A glutamate on a helix, with methionines close by on either side in the sequence, marks this site on a DsrE family protein from Campylobacterota. The binder is a nanobody. All structures and outcomes here are computational predictions, and none has been measured.

Target: MILFIFNNQPYDGGDKTYNALRLAKSLHVKGEKVKIFLMSDAVDMAREATQKPDFYDYDLVAMLKELFMDGIALGVCGTCMTRCGIHKNQPYFDENIKGTMGMLTEWSIEAEKILTF

Starting nanobody: QVQLVESGGGLVQAGGSLRLSCAASGRTPYIFAMGWFRQAQGKEREFVATIRIFLGKTYYTNSVKGRFTISRDDATNTVYLQMNSLKPEDTAIYYCAARVVPTRYDDHNEELYNYWGQGTQVTVSS

A model of the two together, with the target as the first chain:
């Protein structure tokens, strides 16, 4: 299993999140077991209200949703959302993606490779 | 708004080939999948093929598997349907369609497709 840990703000003007999603897709399509955990500022990518800004070419949230809908396990750090000053009742785009440190610990032990972005 | 323009239809003899094109224009909403449906005279519109845009996964109705190939050109935002070994039963109006909602399993369900082209006629003579 390959674990992706995302830390960077989506739509920060760079391509780190975009390239991470492309690699995760490429591995998944080739039959590798991939799991994605969003931490720190990256938790913003899981929010229902997050929209692609006009200046950015790629809908990163849509890309993440498509991977999730295709069976990639996705966890989102709830504590990280609180620390970033995000409203504590703001919904994720799916109720079943809430992640815990216990989940991240188990996935880190299971992973053969851990990639951070 | 998404706009879809089909091209490449026409008349061909049985056993022949045609390549349909569908160009998508418009910046929003995000397109999750593009595909082809067809409607023969006097029949309900039926699913032919679809491709998921980001994942690249393809889905076909059973009657066209091995004969039709759906593909996409990322640079031009164009989807193609290569139709080989055409049969008179393939005669129909072929509609390009785009899905702008995510789904887990229901790629063949036309109700999930939000935008439609005007259609292109494919006629296969015996």
């Amino acid at each position: 299993m390959i674990l992706f840990i995302f830390n960077n703000q989506p739509y920060d003007g760079g391509d780190k999140t975009y390239n991470a999603l492309r690699l995760a897709k490429s591995l998944h399509v080739k039959g590798e077991k991939v799991k994605i955990f969003l931490m720190s500022d990256a938790v913003d990518m899981a929010r229902e209200a997050t929209q692609k800004p006009d200046f950015y070419d790629y809908d990163l949230v849509a890309m993440l949703k498509e991977l999730f809908m295709d069976g990639i396990a996705l966890g989102v750090c709830g504590t990280c959302m609180t620390r970033c000053g995000i409203h504590k009742n703001q919904p994720y785009f799916d109720e079943n993606i809430k992640g815990t440190m216990g989940m991240l610990t188990e996935w880190s032990i299971e992973a053969e490779k851990i990639l951070t972005f | 708004q998404v706009q879809l323009v089909e091209s490449g239809g026409g008349l061909v003899q049985a056993g022949g080939s045609l390549r349909l094109s569908c160009a998508a224009s418009g910046r929003t909403p995000y397109i999750f999948a593009m595909g082809w449906f067809r409607q023969a005279q006097g029949k309900e519109r039926e699913f032919v093929a679809t491709i998921r845009i980001f994942l690249g996964k393809t889905y076909y109705t059973n009657s066209v598997k091995g004969r039709f190939t759906i593909s996409r050109d990322d640079a031009t935002n164009t989807v193609y349907l290569q139709m080989n070994s055409l049969k008179p039963e393939d005669t129909a109006i072929y509609y390009c369609a785009a899905r702008v909602v995510p789904t887990r399993y229901d790629d063949h369900n036309e109700e999930l497709y939000n935008y439609w082209g005007q259609g292109t006629q494919v006629t296969v003579s015996s």

Numbering runs sequentially along each chain, without an antibody scheme. The glutamate is target E66, and the nanobody approaches it and its neighbors with Y30 and F32 in CDR1, R52, F54, L55 and K57 in CDR2, and P102 and R104 in CDR3.

## Trial 1: position 32

F to W at position 32 is expected to hurt badly. Binder F32 rests against target A62 and E66, whereas the variant has no reliable docking arrangement. The larger indole may not fit so close to the helix.

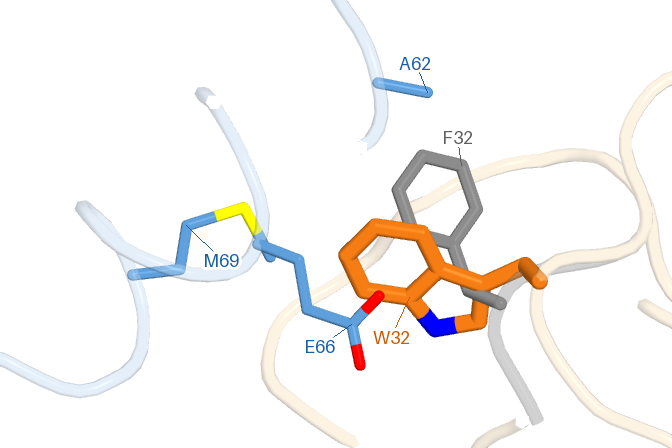
F (gray) to W (orange) at position 32, with target A62, E66 and M69 in blue. Each close-up shows one of several predicted models, with close polar atoms joined by dashes; the description keeps to bonds found in a majority of the models.

## Trial 2: position 56

G to E at position 56 is predicted to be beneficial. The CDR2 glycine has no consistent partner, while glutamate forms a salt bridge with target K25. That charge pairing probably explains the gain, and the mutation is kept.

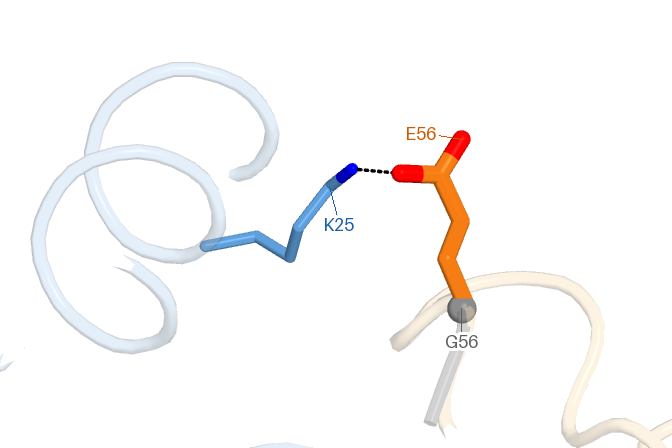
G to E at position 56, beside target K25.

## Trial 3: position 55

L to N at position 55 sends computed binding sharply down. The leucine lies against target E66 and D70, and with asparagine the complex becomes uncertain. Even acidic side chains have carbon stems, which leucine may cover better than a polar amide does.

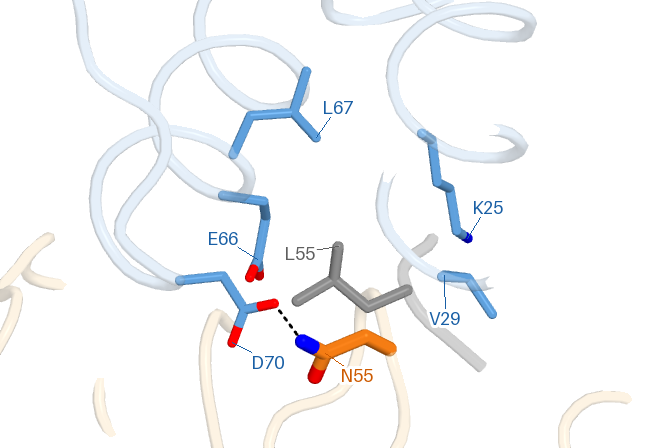
L to N at position 55, with target E66, L67 and D70.

## Trial 4: position 102

P to V at position 102 is predicted to be neutral. Proline touches target M69, and valine also reaches K65 and E66. Binder Y30 and F54 gain contacts, while F32 loses target A62. The broader contact brings no clear benefit, so proline stays.

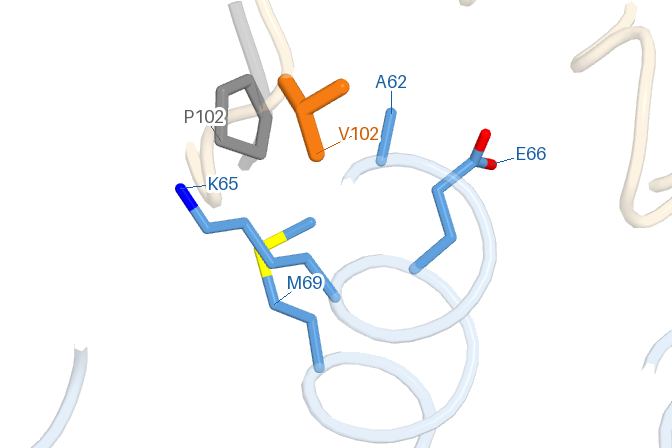
P to V at position 102, with target K65, E66 and M69.

## Trial 5: position 56

E to W at position 56 is computed to be unfavorable. The salt bridge with target K25 gives way to a glancing contact. A backbone hydrogen bond appears between binder F54 and that lysine, but apparently cannot replace the charge pair.

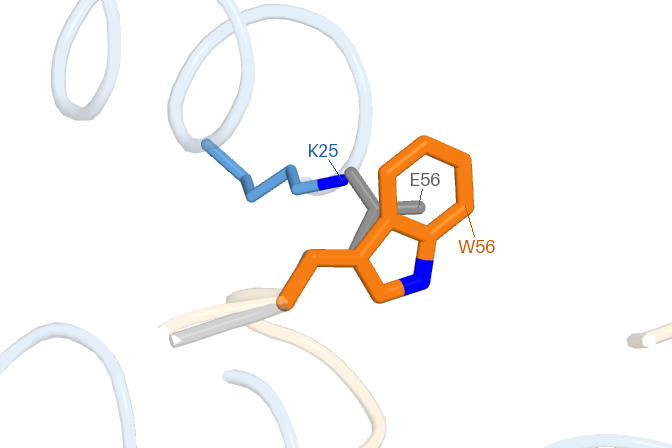
E to W at position 56, beside target K25.

## Trial 6: position 32

With F to M at position 32, the nanobody is predicted to bind more tightly. Methionine keeps the ring's contacts with target A62 and E66, but its neighbors adjust. Binder Y30 trades target A62 for Y58, binder F54 trades target E66 for L21, and binder R52 gains a salt bridge with E66.

A slimmer, flexible side chain may let the loops settle more comfortably. M32 joins E56 in the best design so far.

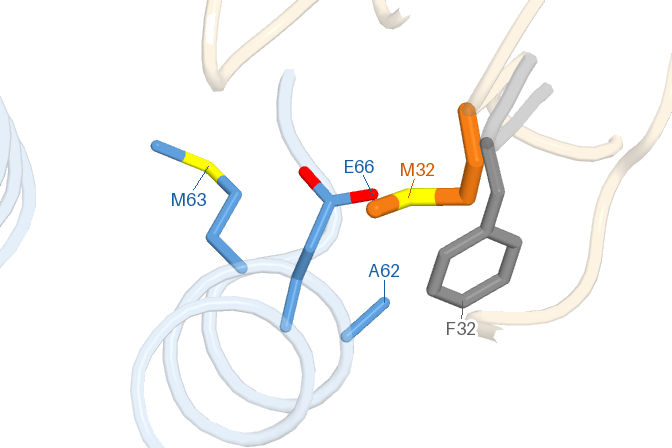
F to M at position 32, with target A62, M63 and E66.

## Trial 7: position 54

F to D at position 54 is predicted to be strongly deleterious. The ring sits among target L21, K25, M63 and L67, and the aspartate variant cannot be placed with confidence. Burying a short, charged group in this mostly hydrophobic patch is probably costly.

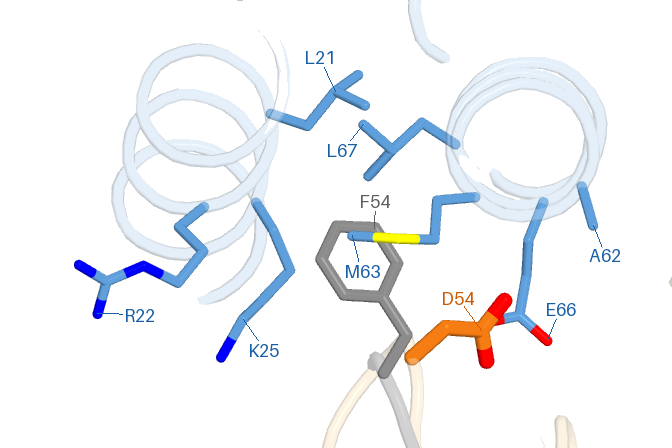
F to D at position 54, overlaid on the earlier design's pose, with target L21, K25, M63 and L67.

## Trial 8: position 54

F to N at position 54 is expected to hurt. Asparagine swaps the ring's packing for a hydrogen bond to target E66, and the nanobody shifts. Binder Y30 moves from target Y58 and D59 to A62, M63 and E66, while binder R52 loses its salt bridge with E66. Since a neutral replacement also suffers, lost hydrophobic packing likely matters in both trials here.

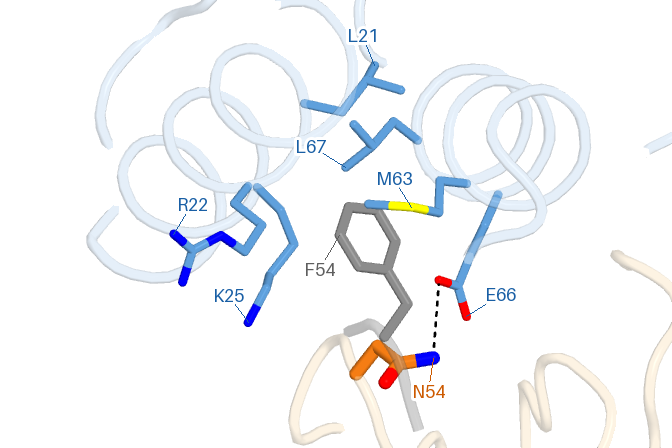
F to N at position 54, with target L21, M63, E66 and L67.

## Trial 9: position 55

L to Y at position 55 is computed to be highly unfavorable. No dependable binding mode replaces the one with leucine against target E66 and D70. Tyrosine offers plenty of carbon surface, so its bulk, shape or hydroxyl may be the problem.

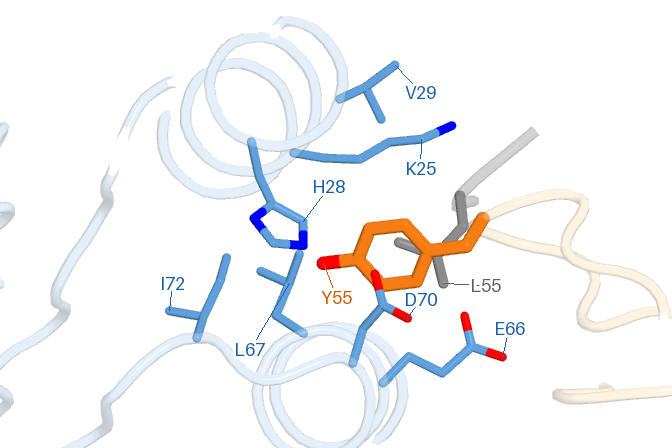
L to Y at position 55, with target V29, E66, L67 and D70.

## Trial 10: position 52

With R to V at position 52, computed binding goes down. Arginine pairs with target E66, which valine only grazes. Binder R99 takes over the salt bridge, but P102 loses contact with target E66 and M69, and binder R104 loses a hydrogen bond to the M69 backbone. The cost may therefore include an unsettled CDR3.

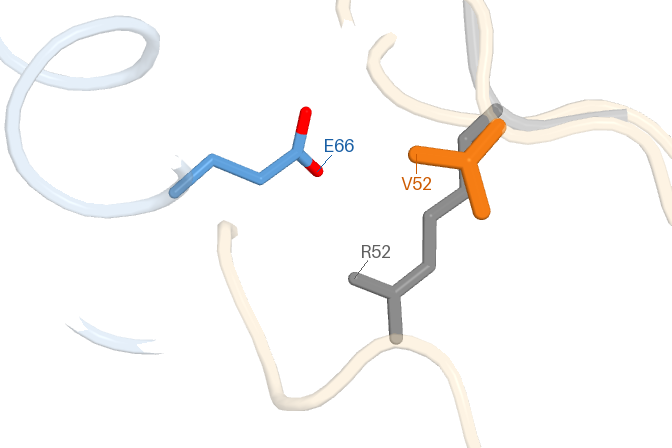
R to V at position 52, beside target E66.

## Trial 11: position 55

L to Q at position 55 is expected to hurt greatly. Leucine's fit against target E66 and D70 again gives way to an uncertain complex. Glutamine is longer than asparagine yet fails similarly, suggesting a need for a compact, nonpolar side chain.

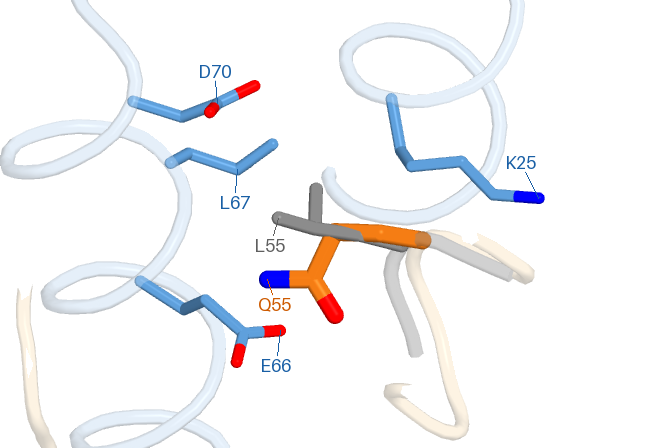
L to Q at position 55, overlaid on the earlier design's pose, with target E66, L67 and D70.

## Trial 12: position 103

T to V at position 103 is expected to help. The mutation replaces a hydroxyl with a methyl in CDR3, but both residues only brush target M69, so the contacts do not explain the gain. V103 is carried forward with M32 and E56.

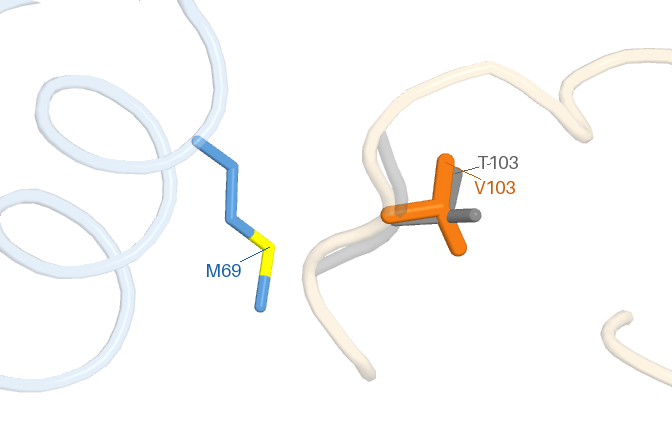
T to V at position 103, beside target M69.

## Trial 13: position 32

With M to Y at position 32, the design is predicted to bind far more weakly. Tyrosine still meets target A62 and E66, but binder Y30 moves from target Y58 to A62, and binder P102 loses target A62 and K65. As with tryptophan, a bulky ring may crowd the interface.

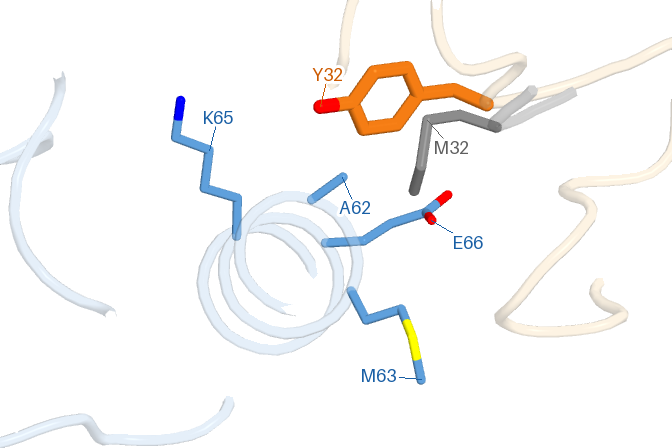
M to Y at position 32, with target A62, K65 and E66.

## Trial 14: position 104

R to K at position 104 leaves computed binding essentially unchanged. Both long, positive side chains lean on target M69 and seem to serve equally well. Arginine is retained.

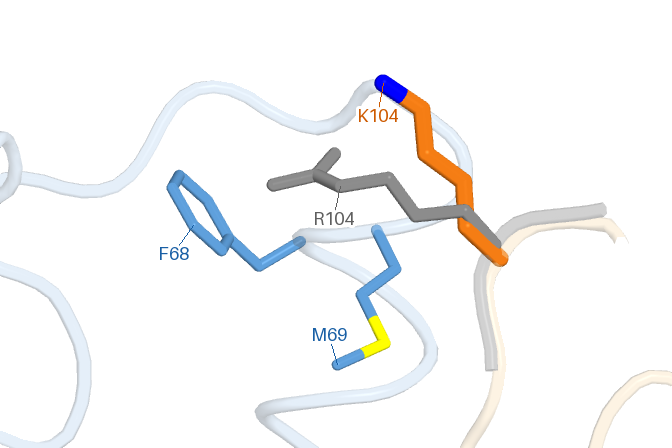
R to K at position 104, with target F68 and M69.

## Trial 15: position 30

Y to R at position 30 is predicted to be very deleterious. Tyrosine nestles against target loop residues K52, Y58 and D59, while the variant finds no convincing placement. Arginine might seem suited to the aspartate, but it gives up the aromatic ring and could repel the lysine.

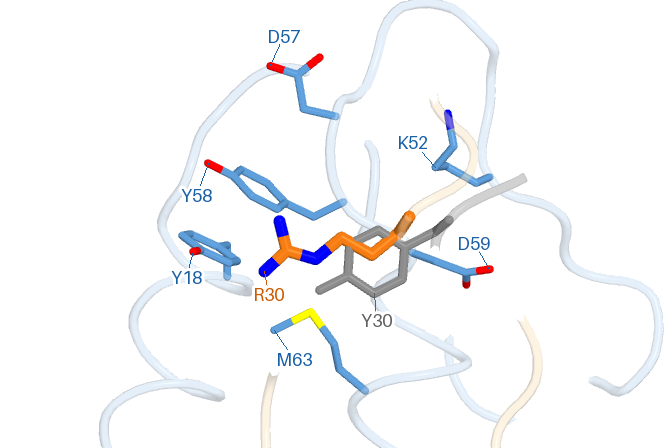
Y to R at position 30, with target K52, Y58 and D59.

## Trial 16: position 99

R to L at position 99 lowers computed binding steeply. This CDR3 arginine hardly reaches target E66, and leucine has no lasting target contact. Elsewhere, binder M32 loses target A62, binder F54 loses target L21, and binder Y30 leaves target Y58 for A62, M63 and E66. R99 may support the loop arrangement or supply useful charge near the glutamate.

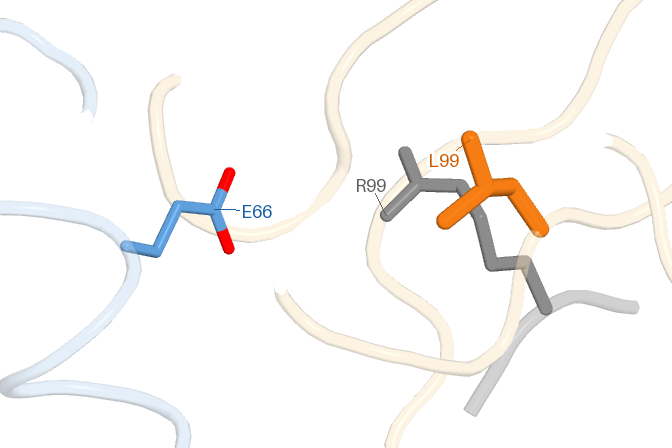
R to L at position 99, beside target E66.

## The resulting design

The overall best combines F to M at position 32, G to E at position 56 and T to V at position 103. It is predicted to bind far more tightly than the starting nanobody, with a confidently modelled interface.

Final nanobody: QVQLVESGGGLVQAGGSLRLSCAASGRTPYIMAMGWFRQAQGKEREFVATIRIFLEKTYYTNSVKGRFTISRDDATNTVYLQMNSLKPEDTAIYYCAARVVPVRYDDHNEELYNYWGQGTQVTVSS

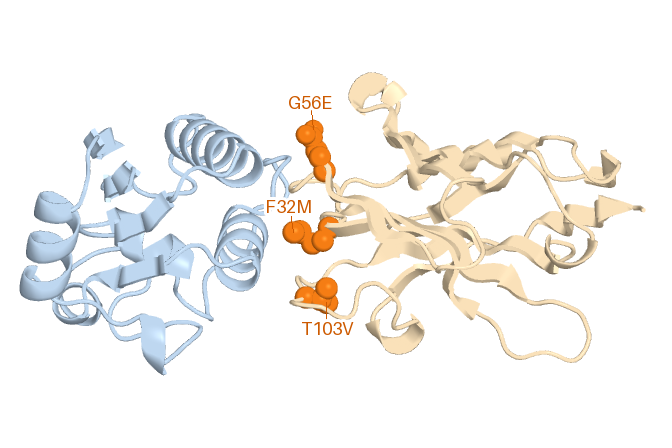
The final complex, with the target pale blue, the binder pale orange and the changed side chains as orange spheres.

The predictions favor a hydrophobic center flanked by matched charges. In CDR2, that means aromatic F54 against target L21, K25, M63 and L67, with leucine beside it at 55. An acid at binder position 56 pairs with target K25, and binder K57 pairs with target D70.

In CDR1, they favor tyrosine at 30 against the target loop and flexible methionine at 32 against target A62 and E66. In CDR3, proline or valine serves at 102, arginine or lysine at 104, and valine is preferred to threonine at 103 for unclear reasons.

The changes predicted to weaken binding, and so best avoided, are polar replacements at 54 or 55, larger rings at 32, tryptophan at 56, arginine at 30, and aliphatic replacements for binder R52 or R99, even though R99 makes little direct contact.